The target was bacterial holo-[acyl-carrier-protein] synthase, the enzyme that attaches a phosphopantetheine arm to acyl carrier protein.

Target sequence: MKIRCGTDILRVSRIKNIKNLDKFMKKVFTEREISYIESKNRSFETITGMFCMKEAVSKALKTGIGKMSFMDVESIHDDGLVVKLNTDKFPKVLDIDASISHDGEYAVAMCVLMLED

The site combined hydrophobic residues, including L10, I15, F24, F51 and F70, with basic R14, K23 and K27 and acidic D8 and E55. The binder was an 83-residue helical miniprotein that faced it mainly with helices 1 and 3.

Starting binder: STERERKEMEFFDQIIFLGRKVKDPGASEAEKDEATRKLVQVIVSYKKVLQPNKEDVQVMEQLAGIFMNDARIARFERAVAAA

This is the structural model for those sequences.
Amino acid sequence: MKIRCGTDILRVSRIKNIKNLDKFMKKVFTEREISYIESKNRSFETITGMFCMKEAVSKALKTGIGKMSFMDVESIHDDGLVVKLNTDKFPKVLDIDASISHDGEYAVAMCVLMLED
Amino acid sequence: STERERKEMEFFDQIIFLGRKVKDPGASEAEKDEATRKLVQVIVSYKKVLQPNKEDVQVMEQLAGIFMNDARIARFERAVAAA
């Protein structure tokens, strides 16, 4: 068993300044993620944190830049945060745990992966 | 079309690839500058190859900008406009 971690931080203003948020979200987020974001009244902190989660997982996988699609990582808010890999590309990943935090100016995400040897 | 969608995804993947290099804390400023220059070329190629509408171009530019600080975004936007 091997442990990997990843983290990402982003200014919320980077998301807040997007001129066509609908088109951006459709390229980055799954329909289930978009439904959650809508339920939060399109909170920029929520959107930024969920974007950071995709980047945190990409870093933890150490797959080289560009091998993980945004759609491969899905944040599910069901009695707490659960992160799911919607892909067969990473068969050695046995489990993921993760957390998102924000404070108005920044959002941060972190994850821990359990990998098969 | 399916072929157009595939090519658009290739441009999208290139932007993510290069953007992640720009945001890499292990990258030097010179390496970040090179990745930013390459991002300009990806946007130019995207416009030439697929002739996307202005809205689709804007989304791709803003995606690239997410990986940048404010100064780099300004330089990137100027370079795209000049190309």

All structures were computed, and each outcome reflects a prediction about the interface rather than a measurement. Each round changed the running best, initially the starting binder, and swaps were kept only when they improved on it.

With I66→E in place, the binder was predicted to underperform the running best. On helix 3, the isoleucine had rested against target L10, F24 and F51. Glutamate reached target R14 and still touched F51, but gave up the other two. The nearby arginine probably could not repay the cost of placing a charge among hydrophobic groups.

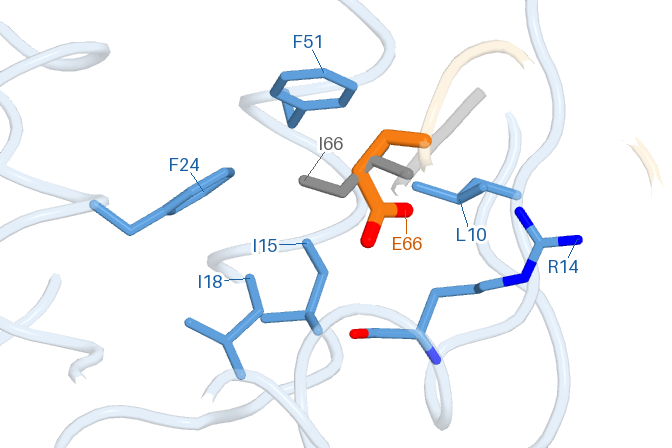
I66→E near target L10, R14, F24 and F51, with the old side chain gray, the new one orange and target residues blue. Throughout, dashed lines are the polar contacts of just the one model drawn; the description keeps to bonds found in a majority of the models.

Carrying N69→D, the binder was expected to attach about as firmly as before. This loop asparagine had only grazed target R11 and R14, and aspartate merely brushed R14. The added negative charge formed no salt bridge, suggesting that it sat too far out to benefit from the arginines.

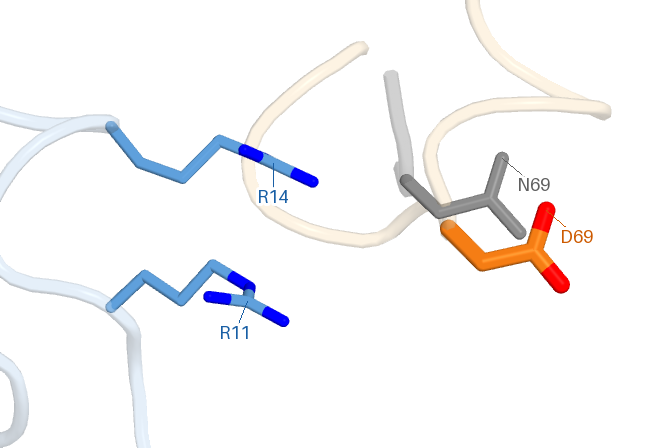
N69→D beside target R11 and R14.

With V59→S in place, the modelled binder appeared to fall short of the running best. Valine on helix 3 had fitted against target K23, F24 and K27. Serine made only glancing contact with target K19 and N20, and the binder shifted. A small polar group apparently could not replace the nonpolar surface that helped seat the helix.

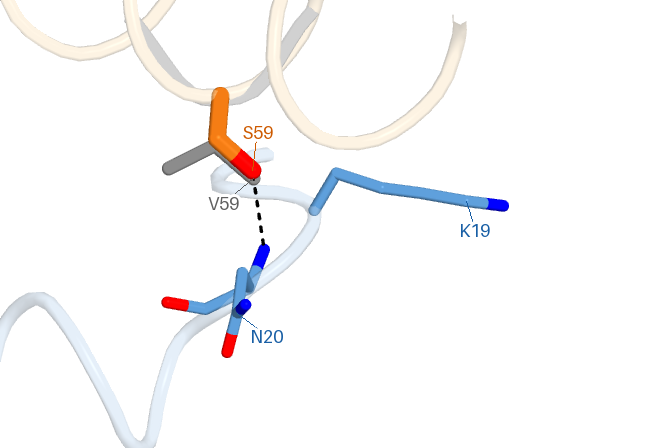
V59→S near target K19 and N20, with the old binder laid onto the new pose.

With E55→T in place, the binder was predicted to perform far below the running best. Its helix 3 glutamate had lain against target K23 and formed a salt bridge with it. Threonine is shorter, uncharged and less suited to a helix, any of which might have mattered. The variant could not be placed reliably, so its contacts remained unknown.

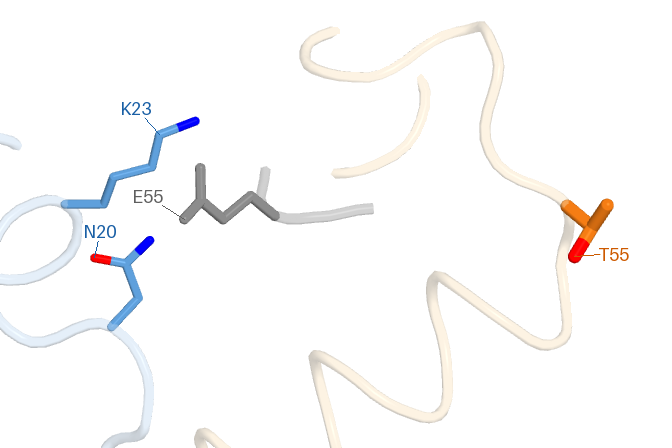
E55→T near target N20 and K23, with the variant laid onto the earlier pose.

Carrying K23→H + F67→E, the binder was expected to attach much less firmly. The helix 1 lysine had paired with target D8 and hydrogen-bonded to the backbone of target I9, while the helix 3 phenylalanine had leaned on target E55. The variant docked differently, with histidine skimming target R14 and glutamate lacking a steady partner. Both the lost salt bridge and repulsion from target E55 were plausible causes.

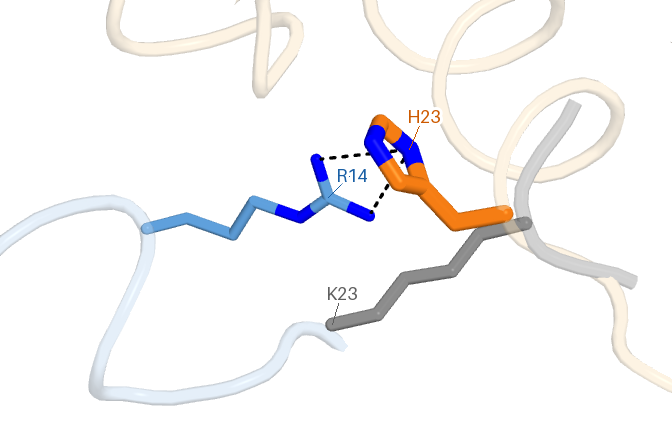
K23→H near target R14, with the old binder laid onto the new pose.

With R20→M + K23→M in place, the binder appeared in the prediction to underperform the running best. On helix 1, R20 had formed a salt bridge with target E55 and hydrogen bonds to target S58 and the target M68 backbone. Both methionines touched target E55, and M20 also met target K59, but neither could reproduce the polar bonds of the original pair. Packing alone seemed a poor substitute beside the target's acids.

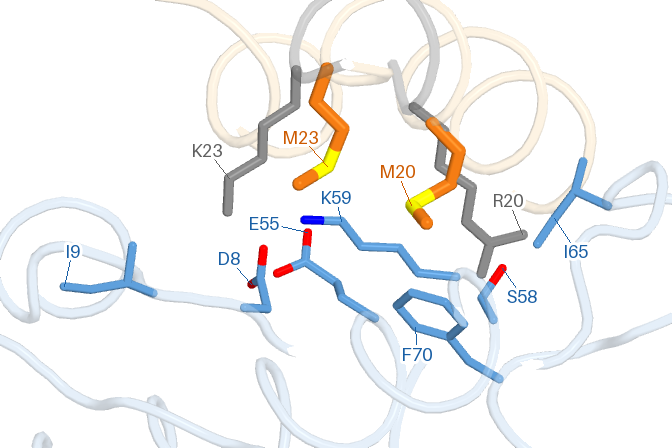
R20→M + K23→M among target D8, I9, E55, S58 and K59.

With E55→I + Q62→R in place on helix 3, the binder was predicted to trail the running best. Isoleucine gave up the salt bridge to target K23, which paired with binder E8 instead. Arginine preserved the glutamine's contact with target I18 but bonded to the target backbone at N17 rather than K19. The result fitted a preference for glutamate at binder position 55, although the second swap may have contributed.

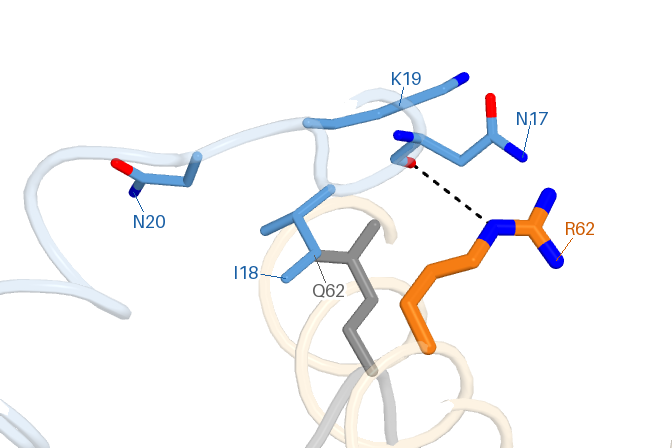
Q62→R beside target N17, I18, K19 and N20.

Carrying E8→W, the binder was expected to hold the target less firmly. The glutamate on helix 1 had formed a salt bridge with target K27. Tryptophan lay against the same lysine but offered no opposite charge, which suggested that charge pairing was worth more here than a broad ring.

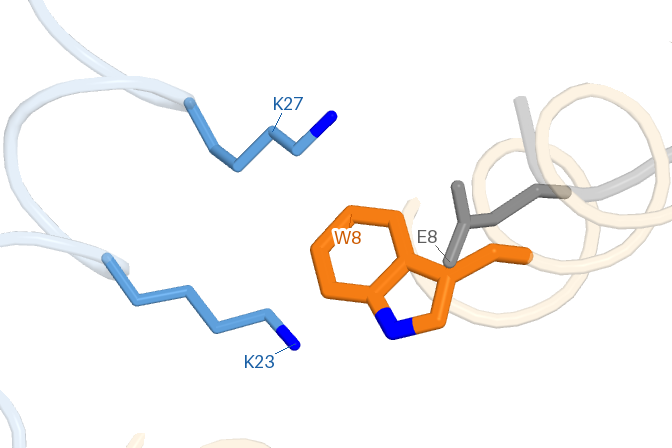
E8→W near target K23 and K27.

With D56→E + I66→K in place on helix 3, the modelled binder appeared to fall far behind the running best. Aspartate had paired with target K23, and isoleucine had covered target L10, F24 and F51. No dependable arrangement emerged for the variant. Lysine in a hydrophobic patch near target R14 seemed the likelier problem, but this round could not separate the swaps.

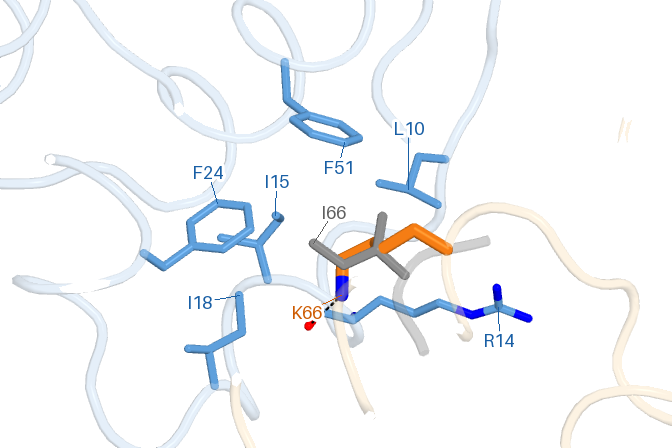
I66→K with target L10, R14, I15, I18, F24 and F51.

With F67→Y in place, the binder was predicted to outperform the running best. Tyrosine preserved the ring's contact with target E55 and added a hydrogen bond to it. The hydroxyl probably helped by giving the carboxylate a partner without sacrificing packing. This variant became the running best.

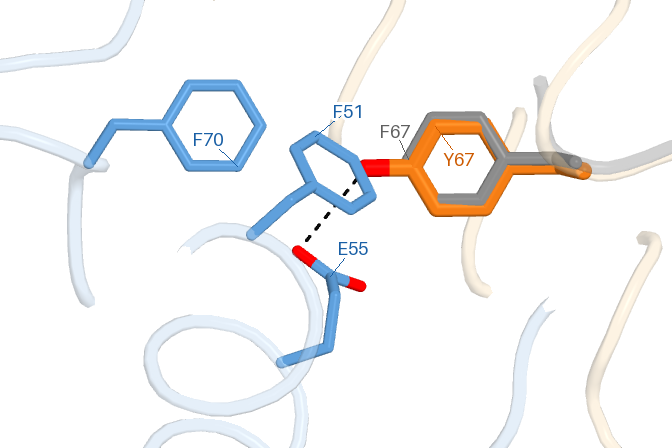
F67→Y beside target F51, E55 and F70.

Carrying F17→E, the binder was expected to attach with roughly equal firmness. In the running best, this helix 1 phenylalanine had no persistent contact with the target, and glutamate found none either. That probably explained why so large a chemical change mattered so little.

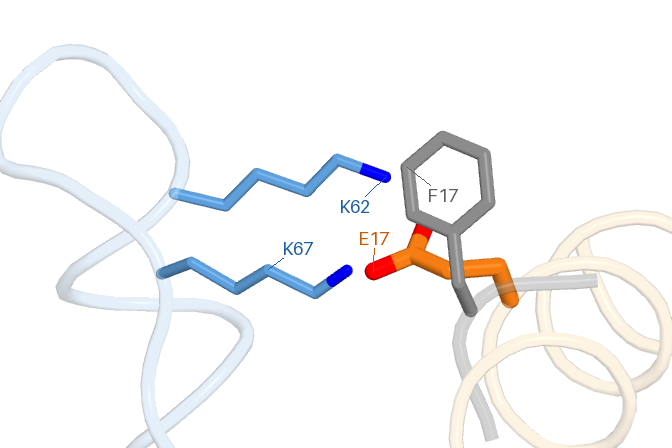
F17→E near target K62 and K67.

With Q41→R in place, the binder appeared in the model to match the running best. The position lay on helix 2, away from the interface. Neither glutamine nor arginine engaged the target, leaving the new charge without an evident role.

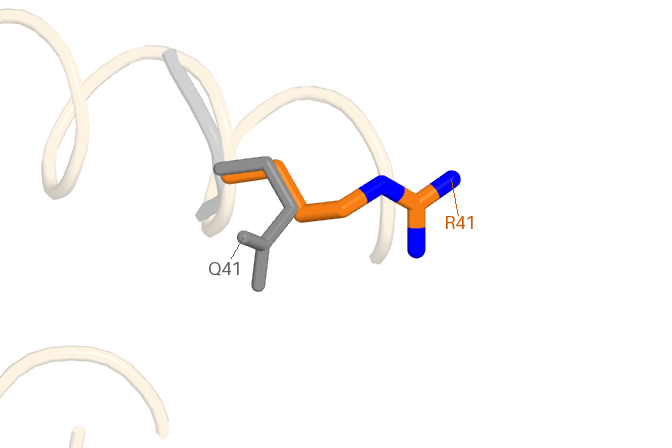
Q41→R, with no target residue close enough to be drawn.

With N53→S + I66→L in place, the binder was predicted to surpass the running best. At loop position 53, both side chains only brushed target K23. Leucine kept the isoleucine's contacts with target F24 and F51 and exchanged L10 for R14 and I15, while binder R20 settled against target E55 and S58. Leucine's different branching may have suited the patch better, though it was not tested alone. Both swaps were carried forward.

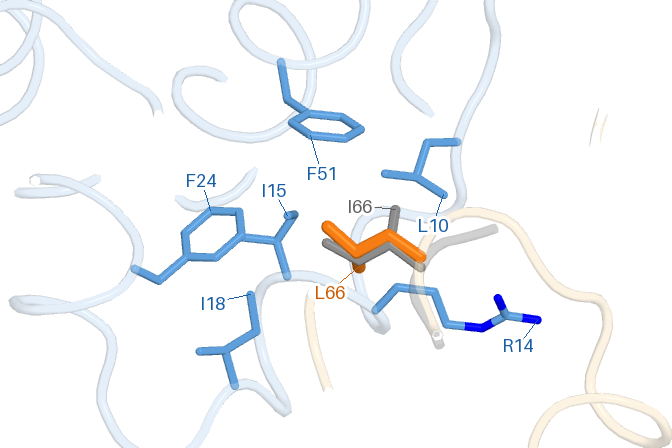
I66→L among target L10, R14, I15, I18, F24 and F51.

Carrying D70→Q, the binder was expected to hold on about as firmly as the running best. The helix 4 aspartate had formed salt bridges with target R11 and R14, whereas glutamine had no lasting partner. The contacts did not readily explain this tolerance, although salt bridges exposed to water often contribute little.

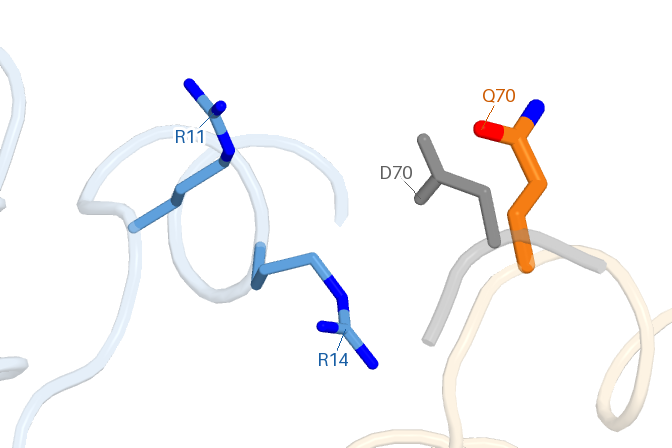
D70→Q beside target R11 and R14.

With F12→V in place, the modelled binder appeared to outbind the running best. Valine touched target K27 and F70, as phenylalanine had. Elsewhere on helix 1, M9 gained contact with target M71, I16 met target S69, and D13 hydrogen-bonded to that serine. The smaller side chain may have let the helix sit closer to this target loop. The swap was kept.

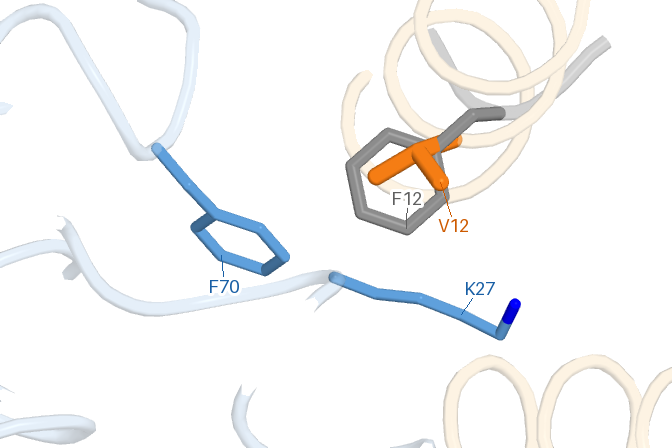
F12→V against target K27 and F70.

With E8→D + N69→T in place, the binder was predicted to match the running best. The shorter acid still paired with target K27, although binder D56 lost its own bridge to that lysine. In the loop, asparagine had lacked a steady contact and threonine scarcely reached target R14. Preserving the charge at position 8 seemed sufficient.

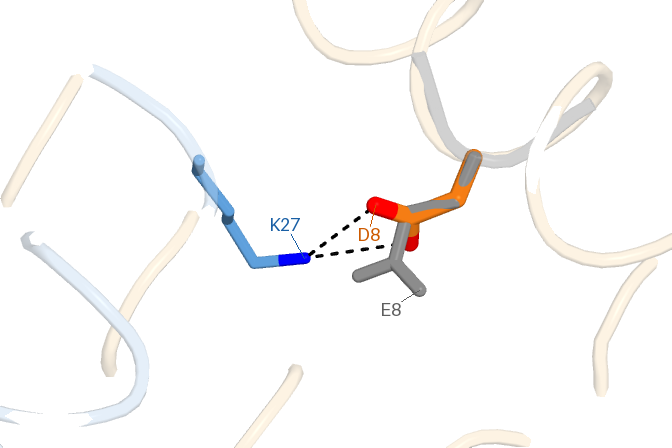
E8→D beside target K27.

Carrying D13→N, the binder was expected to attach with much the same firmness. The helix 1 aspartate's hydrogen bond to target S69 gave way to a faint touch. That bond alone was therefore unlikely to explain the earlier gain from F12→V.

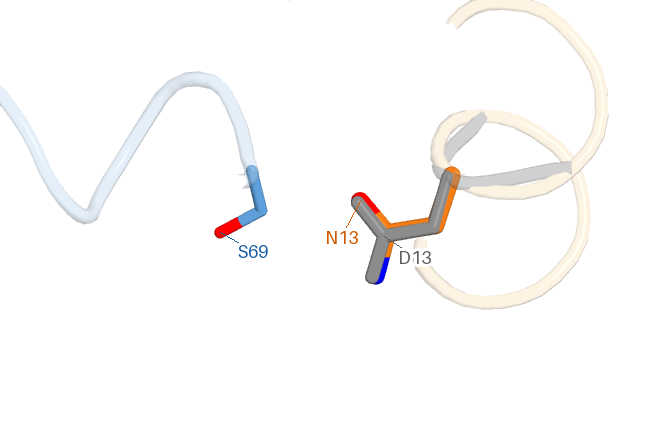
D13→N beside target S69.

With L63→F in place, the binder appeared in the prediction to underperform the running best by a wide margin. Leucine on helix 3 had rested on target F70, and phenylalanine reached target F24 as well. However, binder M9, D13 and I16 lost their contacts with target M71 and S69. The larger ring may have wedged helix 1 away, so that a local gain cost more elsewhere.

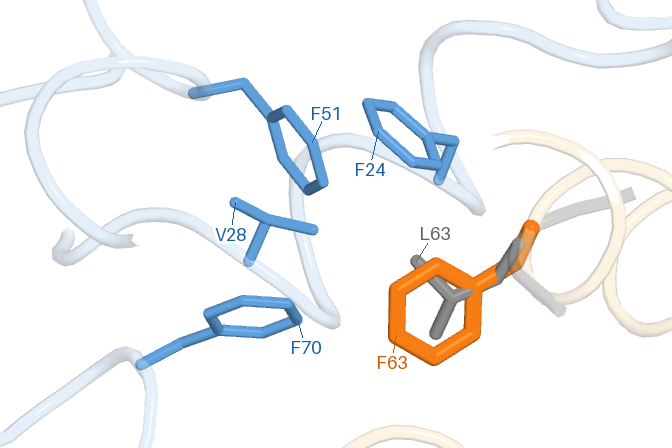
L63→F among target F24, V28, F51 and F70.

With K23→R + Y67→K in place, the binder was predicted to fall below the running best. Arginine retained the salt bridge to target D8 and added a bond to the target I9 backbone. The new lysine paired with target D8 and E55 but lacked tyrosine's contact with target F51, and binder V12 lost hold of target K27 and F70. Extra salt bridges apparently did not offset the lost packing, though neither swap was isolated.

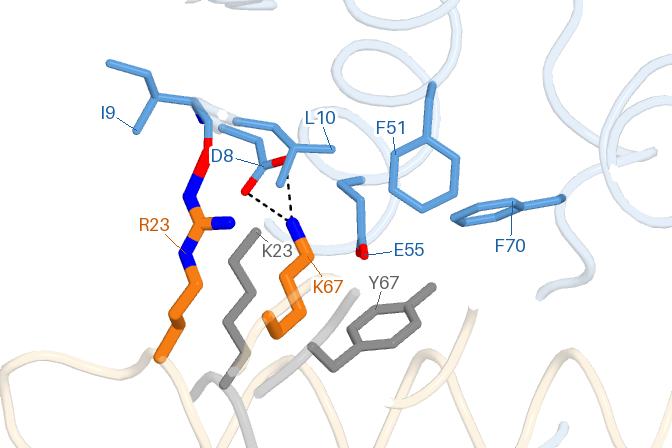
K23→R + Y67→K near target D8, I9, F51, E55 and F70.

The best design overall carried F12→V + N53→S + I66→L + F67→Y. It was predicted to bind far better than the starting binder, with a confidently modelled interface.

Final binder: STERERKEMEFVDQIIFLGRKVKDPGASEAEKDEATRKLVQVIVSYKKVLQPSKEDVQVMEQLAGLYMNDARIARFERAVAAA

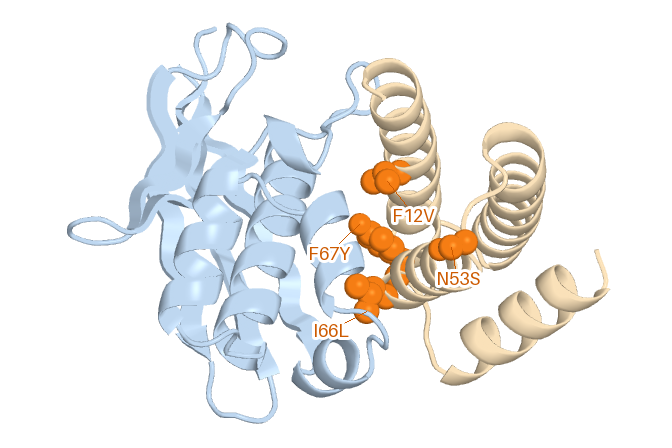
The final complex, with the target pale blue, the binder pale orange and side chains that differ from the start as orange spheres.

For this target, the predictions favored a hydrophobic center of carefully limited size. Binder V12, V59, L63 and L66 together covered target F24, F51 and F70. Valine did better than phenylalanine at position 12, and the changes to avoid were phenylalanine at 63, serine at 59 and a charge at 66. At binder position 67, tyrosine served best, offering a ring to target F51 and a hydrogen bond to target E55.

Around that center, the predictions favored complementary charges: acids at binder positions 8 and 55 facing target K27 and K23, and, on the evidence of paired swaps, basic residues at binder positions 20 and 23 facing target E55 and D8. Binder positions 13, 17, 41, 69 and 70 tolerated the swaps tried. New contacts tended to help when they left both helices 1 and 3 seated on the target.